Interviewer: How does a nanobody grip a site where greasy helix and strand surfaces lie beside charged side chains? Our target is a winged helix-turn-helix domain-containing protein from Dysgonomonas.

Target: MENFIRSNAENIWELLCERGQMTIRQIGEHTHCRDAIIFMSIGYLVKEDKINIEDKSGTLYFESRNTITEIYY

Starting nanobody: QVQLQESGGGLVQAGGSLRLSCAKSGRGSTTLAMGWFRQAPGKEREFVAAISFIGGSTNYADSVKGRFTILRDKGMNTAYLQMNSLEPEDTAVYYCAAVVYYKGSTRIGLFWGQGTQVTVSS

Predicted structure:
């Protein structure tokens, strides 16, 4: 099962939502995960359309892709 | 269009070795990481190993640590999974996965190979 990857992905998602844009190094420092697992977890977030990447002068930044759910009454 | 070409599976006796290959095609993309997942009949797909194409770090599932080694060739956009000391419980379809990004895009892609059968007989 992908439960291990999904669990890490959820943690990274929450981190990005709380702190905004982060580099792979910053994500690693907060999650204590190696970049191999961080990238795979980010790939999982892509499946759910939850993450963006930005290349700022050769440095890759990751950020949450906010999904707005509108509730109509 | 990114495509993953897998090879190297087959039938092997317990204690034997196999090497899987996964080559990524598709120009204009940068590989961030590649890895393998596997799925045995009646079971859900499980993580096996991953390697970063940026920093070169690796991760392994506990069930394969010390027996499997993941390697990369950045120039060929190819990952390899060396599987040693194979056990019948390693029998599964092995799927290569690649996480990529396209220069100039904010989007990340996840792509899967079609799978390679590995069968370990007692």
């Amino acid at each position: 099962m992908e439960n291990f990857i999904r669990s890490n992905a959820e943690n990274i998602w929450e981190l990005l939502c709380e702190r905004g844009q982060m580099t792979i190094r910053q994500i690693g420092e907060h999650t204590h995960c190696r970049d191999a697992i961080i990238f795979m977890s980010i790939g999982y977030l892509v499946k759910e359309d939850k993450i963006n990447i930005e290349d700022k002068s050769g440095t890759l930044y990751f950020e949450s892709r906010n999904t707005i759910t509108e509730i109509y009454y | 269009q990114v495509q993953l070409q897998e090879s190297g599976g087959g039938l092997v006796q317990a204690g034997g070795s196999l090497r899987l290959s996964c080559a990524k095609s598709g120009r204009g993309s940068t590989t961030l990481a590649m890895g393998w997942f596997r799925q045995a009949p009646g079971k859900e797909r499980e993580f096996v190993a991953a390697i970063s194409f940026i920093g070169g770090s690796t991760n392994y599932a506990d069930s394969v640590k010390g027996r499997f080694t993941i390697l990369r060739d950045k120039g060929m956009n190819t990952a390899y999974l060396q599987m040693n000391s194979l056990e019948p419980e390693d029998t599964a379809v092995y799927y290569c996965a690649a996480v990529v990004y396209y220069k100039g895009s904010t989007r990340i892609g996840l792509f899967w190979g079609q799978g390679t059968q590995v069968t370990v007989s007692s």

Designer: It has to cover the nonpolar surface without stranding polar groups away from water. The structures and outcomes here are computed predictions, with no binding measured. Numbering runs sequentially along each chain, without an antibody scheme. Mutations are always in the binder, and each step is compared with the reference, the best design so far.

Interviewer: What do I54L and L110I do?

Designer: They score level with the reference, which stays the starting design. Position 54 in CDR2 still rests on target F39, and 110 in CDR3 on target G43. Exchanging these similar hydrophobic side chains seems to add nothing.

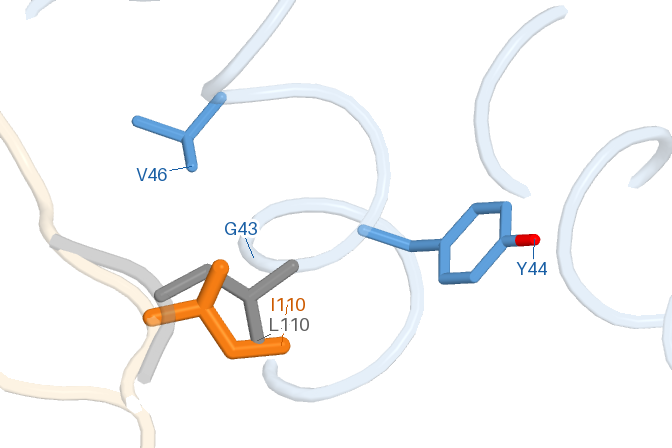
L110I beside target G43, Y44 and V46, with the old side chain gray, the new one orange and the target's residues blue. Dashes in these pictures mark polar contacts in a single prediction; the text counts only contacts that most of the models share.

Interviewer: What about S52T, in CDR2?

Designer: That scores far below the reference. The serine hydrogen-bonds to target D35 and nestles against A36 and F39, whereas the variant has no reliable placement. Threonine keeps the hydroxyl, so I suspect its extra methyl crowds the spot.

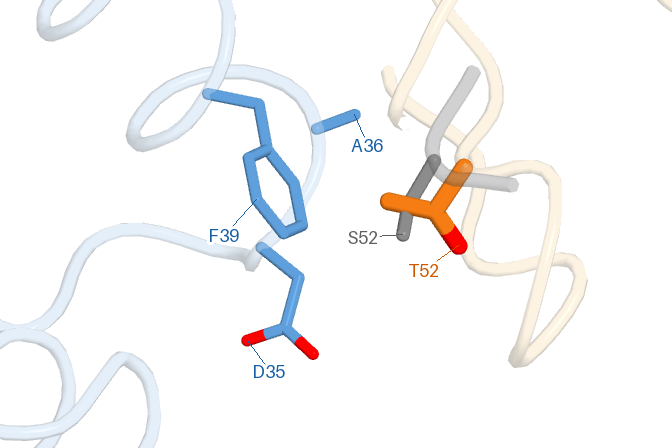
S52T with target D35, A36 and F39.

Interviewer: And T58R with Y101W?

Designer: The score hardly moves, so neither is kept. Position 58 bonds to target R34 through its backbone, which arginine preserves. In CDR3, tryptophan covers target I53 and L60 as tyrosine does, and lies against D55 instead of hydrogen-bonding to it. That bond looks dispensable in this pairing.

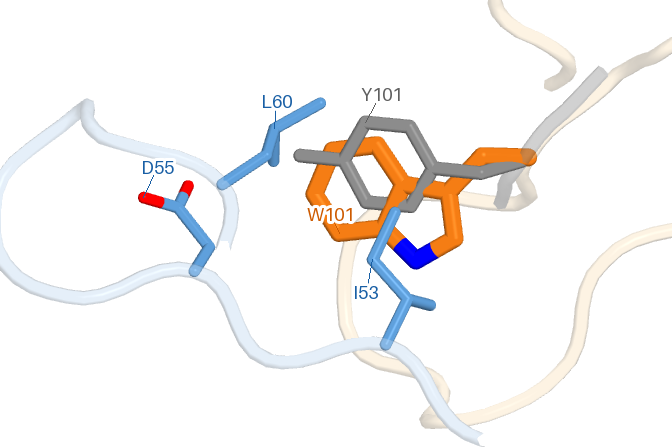
Y101W with target I53, D55 and L60.

Interviewer: How do S52D and S57I fare?

Designer: Far below the reference, with no dependable pose. Both CDR2 serines hydrogen-bond to target D35, and S57 also bonds to the target backbone at D35 and A36. Aspartate could repel D35, and isoleucine has no hydroxyl, so either may be responsible.

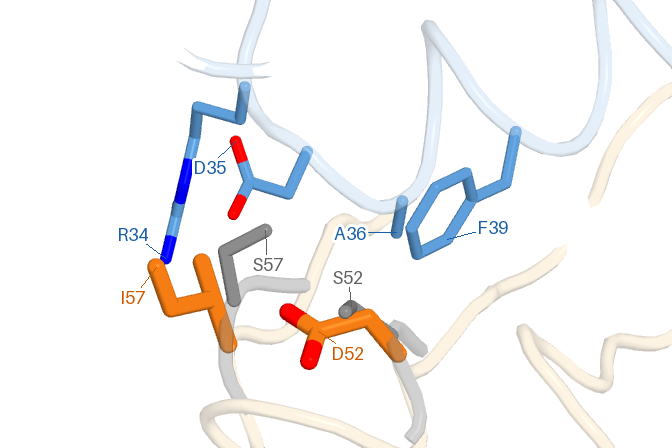
S52D and S57I with target R34, D35, A36 and F39.

Interviewer: Suppose we combine L32I and Y101D?

Designer: The pair scores far below, and the model cannot place it confidently. L32 in CDR1 normally leans on target F39. Aspartate at 101 removes the ring covering target I53 and L60 and could bring negative charge near D55, a plausible but unisolated cause.

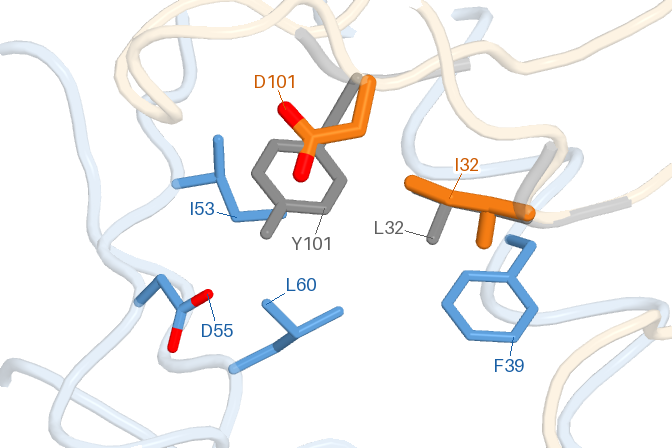
Y101D and L32I, overlaid with target F39, I53, D55 and L60.

Interviewer: What happens with I51Y and S57F?

Designer: They score below the reference, and the pose is uncertain. Binder I51 only grazes target A36, while S57 hydrogen-bonds beside it. Two aromatic rings may be too bulky for this stretch of CDR2, and phenylalanine cannot replace the serine's hydroxyl.

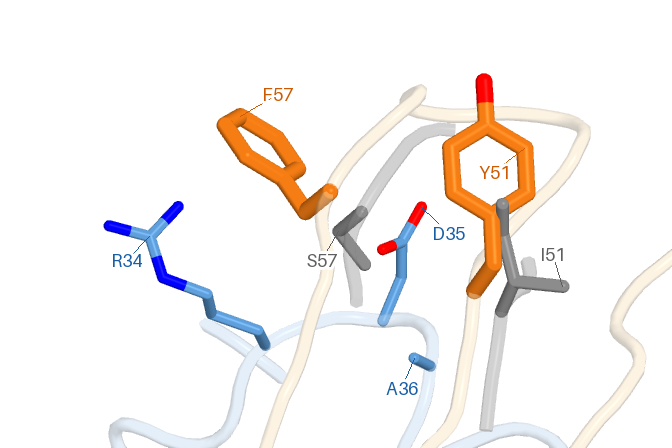
S57F and I51Y with target R34, D35 and A36.

Interviewer: And A33E with R107E?

Designer: About even with the reference, and not adopted. The nanobody docks differently: position 33 in CDR1 leaves target F39 for T67 and I68, while 107 in CDR3 gives up a salt bridge to target D49 and merely brushes W13. The tie therefore says little about these acids at the original site.

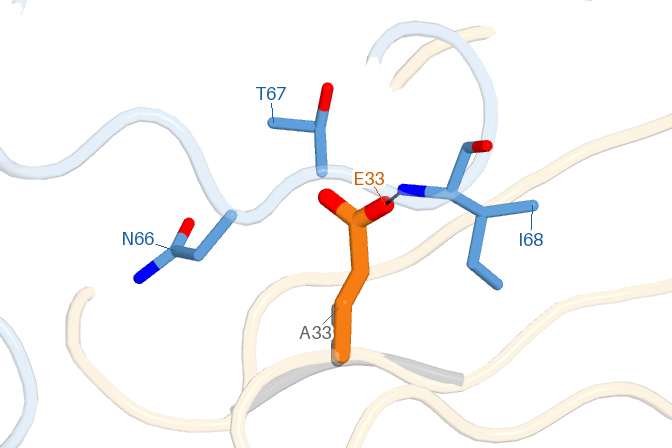
A33E, overlaid with target N66, T67 and I68.

Interviewer: Where do V99K and L110P land?

Designer: Far below the reference, without a trustworthy pose. In CDR3, V99 covers target M40 and G43, and L110 also meets G43. Lysine would put a charge against a nonpolar helix face, and proline could distort the loop.

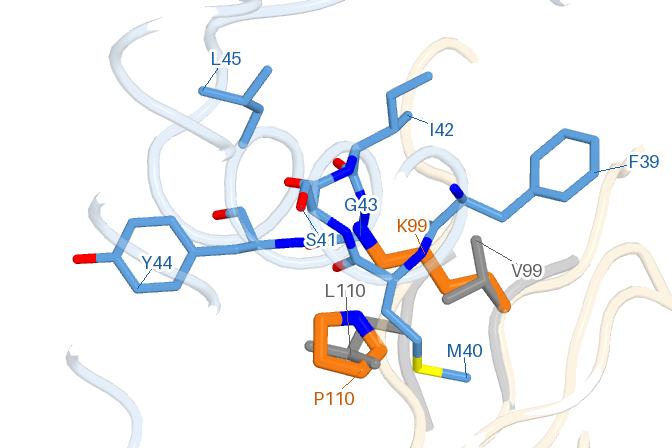
V99K and L110P, overlaid with target residues F39 through L45.

Interviewer: What does S52R do alone?

Designer: It scores below the reference. The binder shifts to another pose, where the arginine forms salt bridges with target E63 and E70 instead of meeting D35. Presumably the long side chain cannot fit where serine sits.

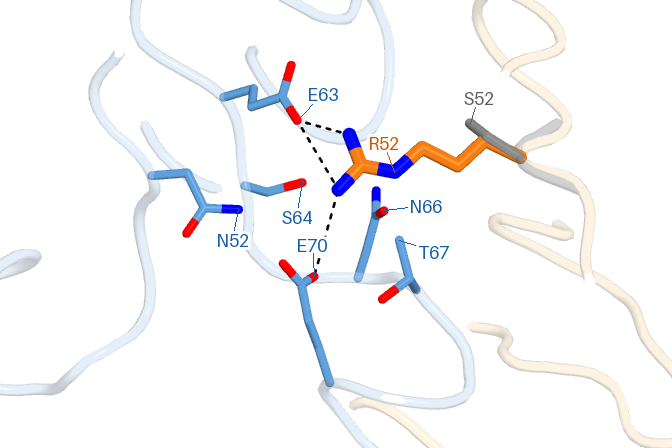
S52R, overlaid with target E63, N66, T67 and E70.

Interviewer: How about L32I with Y101N?

Designer: This falls far below too, with no convincing pose. Asparagine is neutral, so charge alone cannot explain both variants at 101. Losing the ring over target I53 and L60 fits, given that tryptophan is tolerated, but both also carry L32I, which could disturb the contact with target F39.

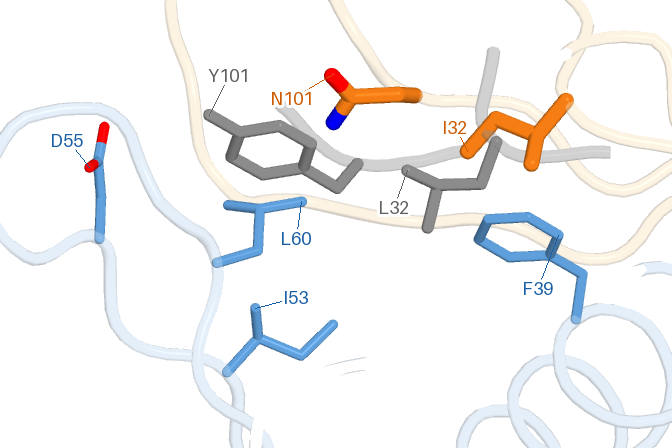
L32I and Y101N with target F39, I53, D55 and L60.

Interviewer: And S52N with V99I?

Designer: The score is far below the reference, and no pose is reliable. Each side chain grows, one beside target D35 and the other over M40 and G43. Crowding is plausible at either.

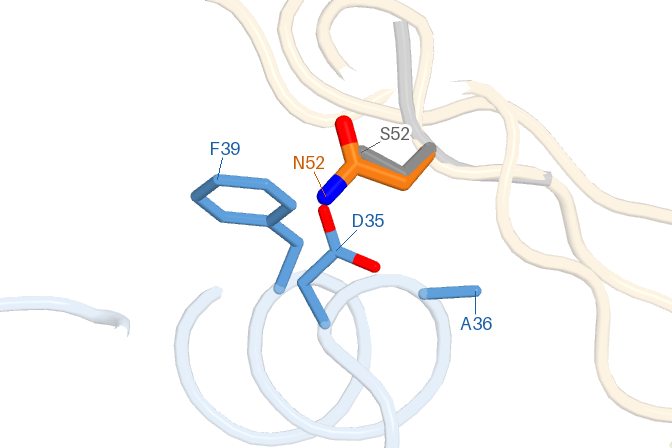
S52N, overlaid with target D35, A36 and F39.

Interviewer: What if S52N comes with T106L?

Designer: Again far below, with uncertain docking. T106 in CDR3 touches target N52 and pairs its backbone with I53, which leucine could in principle still do. The shared S52N is my stronger suspect, though it never appears alone.

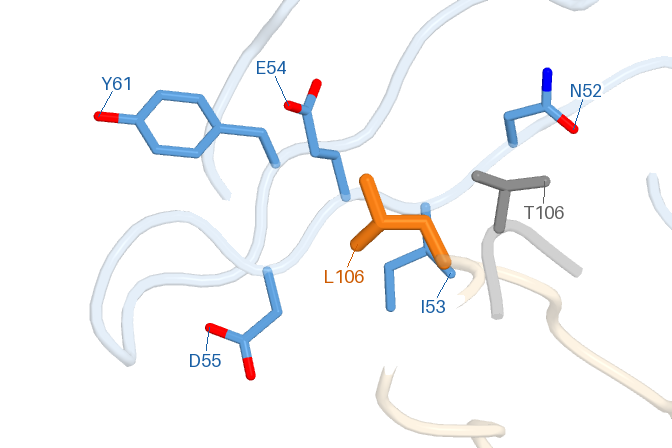
T106L, overlaid with target N52, I53, E54, D55 and Y61.

Interviewer: What about L110F?

Designer: It scores above the reference and takes its place. Leucine reaches only target G43, while phenylalanine also reaches M1, V46 and K47. Glycine has no side chain, so it probably leaves a hollow in the helix that a flat ring can fill. Binder V99 loses touch with G43, but binder I108 gains target I42 and I51.

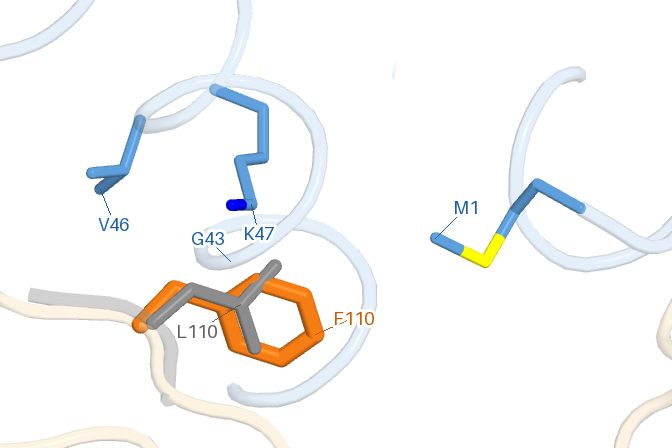
L110F with target M1, G43, V46 and K47.

Interviewer: On that background, S57D and I108L?

Designer: Together they score above the reference, and both carry forward. Leucine in CDR3 keeps target V46, I51, I53 and F62, trading I42 for N52, and binder F110 gains target Y44. Aspartate bonds to the target backbone at D35 and A36, but sits near D35's like charge. Better hydrophobic fit may outweigh that repulsion, though the two effects are not separated.

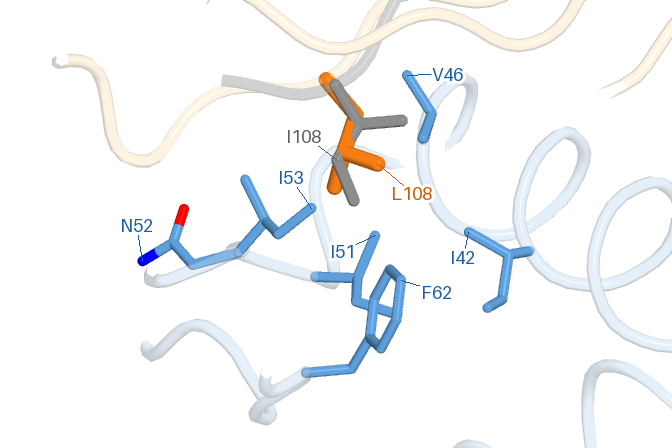
I108L with target I42, V46, I51, N52, I53 and F62.

Interviewer: What does R107P do?

Designer: It drops far below the new reference. The salt bridge to target D49 disappears, and proline only skims I53. Binder Y101 and T106 also lose packing on the target strand, suggesting that proline's rigid backbone disturbs the loop.

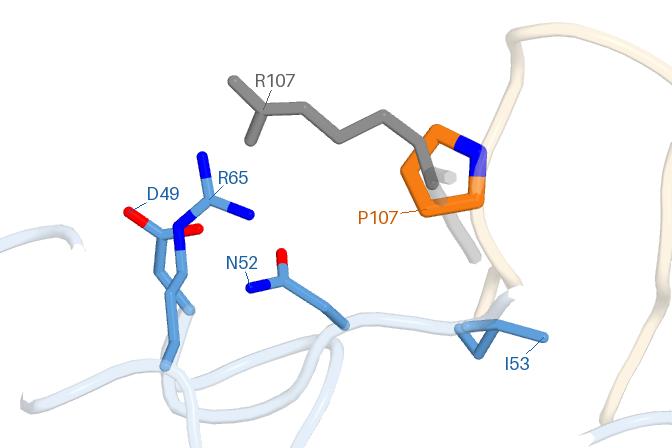
R107P with target D49, N52, I53 and R65.

Interviewer: And R107K?

Designer: That scores on a par with the reference, so arginine stays. Lysine also loses the bridge to target D49, along with arginine's unfavorable closeness to target R65. The bridge seems to be worth little overall, which supports a backbone explanation for proline.

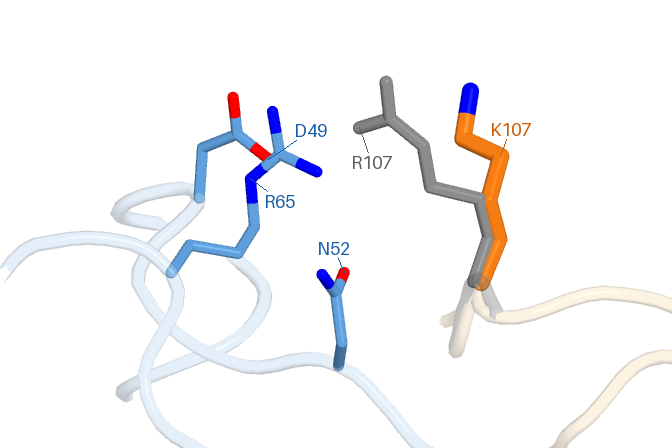
R107K with target D49, N52 and R65.

Interviewer: How about G35T with R107M?

Designer: They score far below the reference. Threonine in CDR1 presses on target M40, which glycine scarcely meets. Methionine loses the salt bridge, and binder T106 loses its backbone bond to target I53. Since lysine manages without the bridge, added bulk at 35 may matter, but so may the lost charge at 107.

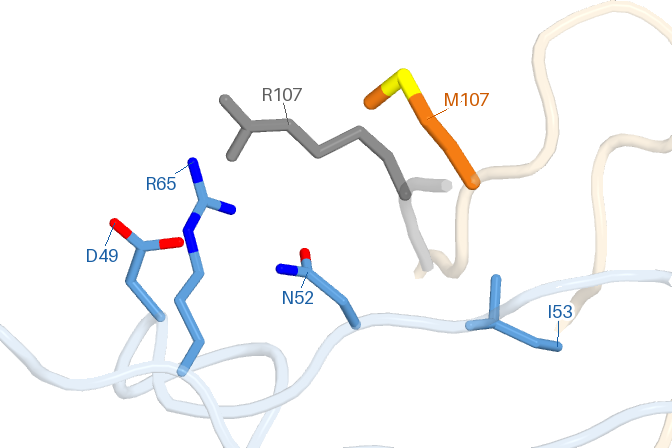
R107M with target D49, N52, I53 and R65.

Interviewer: What comes of D57S with T106V?

Designer: This pair scores above the reference and replaces it. Restoring serine removes the like charge beside target D35, keeps the backbone bonds and regains contact with R34. Valine lies on target I53 and E54, without threonine's backbone bond. Binder Y101 regains its bond to target D55, while binder R107 loses its salt bridge. Either mutation could supply the gain.

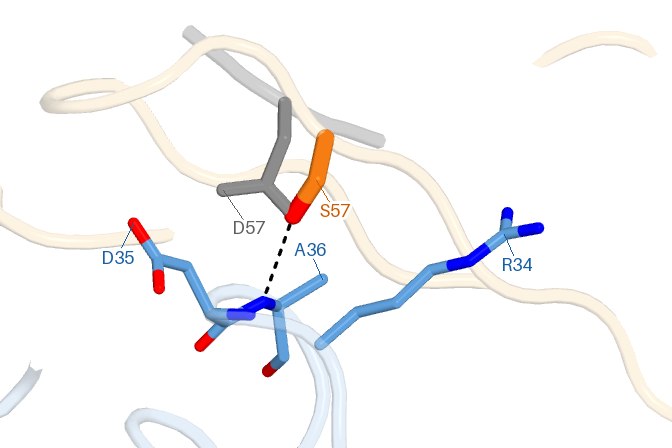
D57S with target R34, D35 and A36.

Interviewer: And L32N with V99I?

Designer: They come in far below the reference. Asparagine still touches target F39 but is a polar partner for that ring. Isoleucine shifts from target M40 and G43 onto F39, and binder S52 loses its contact there. The packing around F39 appears sensitive, though I cannot single out either mutation.

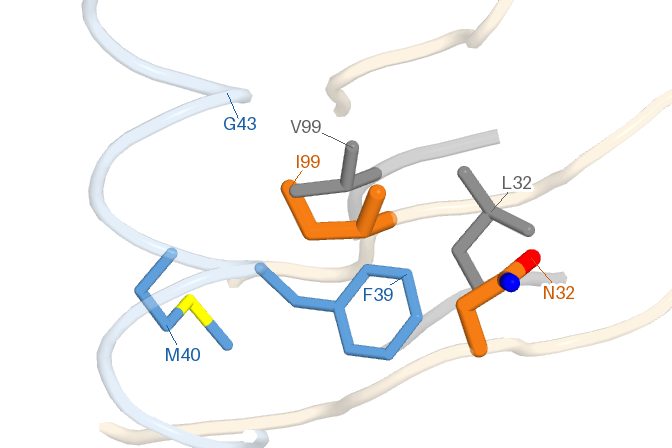
V99I and L32N with target F39, M40 and G43.

Interviewer: Which design is best overall?

Designer: The one carrying T106V, I108L and L110F. It scores far above the start, with a confidently predicted interface.

Final nanobody: QVQLQESGGGLVQAGGSLRLSCAKSGRGSTTLAMGWFRQAPGKEREFVAAISFIGGSTNYADSVKGRFTILRDKGMNTAYLQMNSLEPEDTAVYYCAAVVYYKGSVRLGFFWGQGTQVTVSS

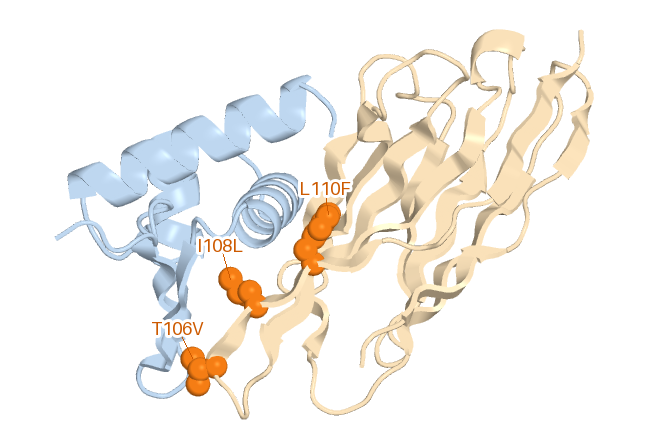
The final complex, with the target pale blue, the binder pale orange and side chains differing from the start as orange spheres.

Interviewer: So what does this target want from a binder?

Designer: The predictions favor hydrophobic CDR3 side chains on its helix and strands: phenylalanine at 110 over target G43 and V46, leucine at 108 against V46, I53 and F62, and valine at 106. With less direct evidence, they favor keeping an aromatic at 101, valine at 99 and leucine at 32. Framework F37 and F47 cover target I5, M40, F4 and I37.

Near target D35, they favor small, neutral serines at 52 and 57. Avoid enlarging 52 or putting proline at 107, and be wary of bulk at 35 and 57. Close nonpolar fit appears to matter more here than salt bridges.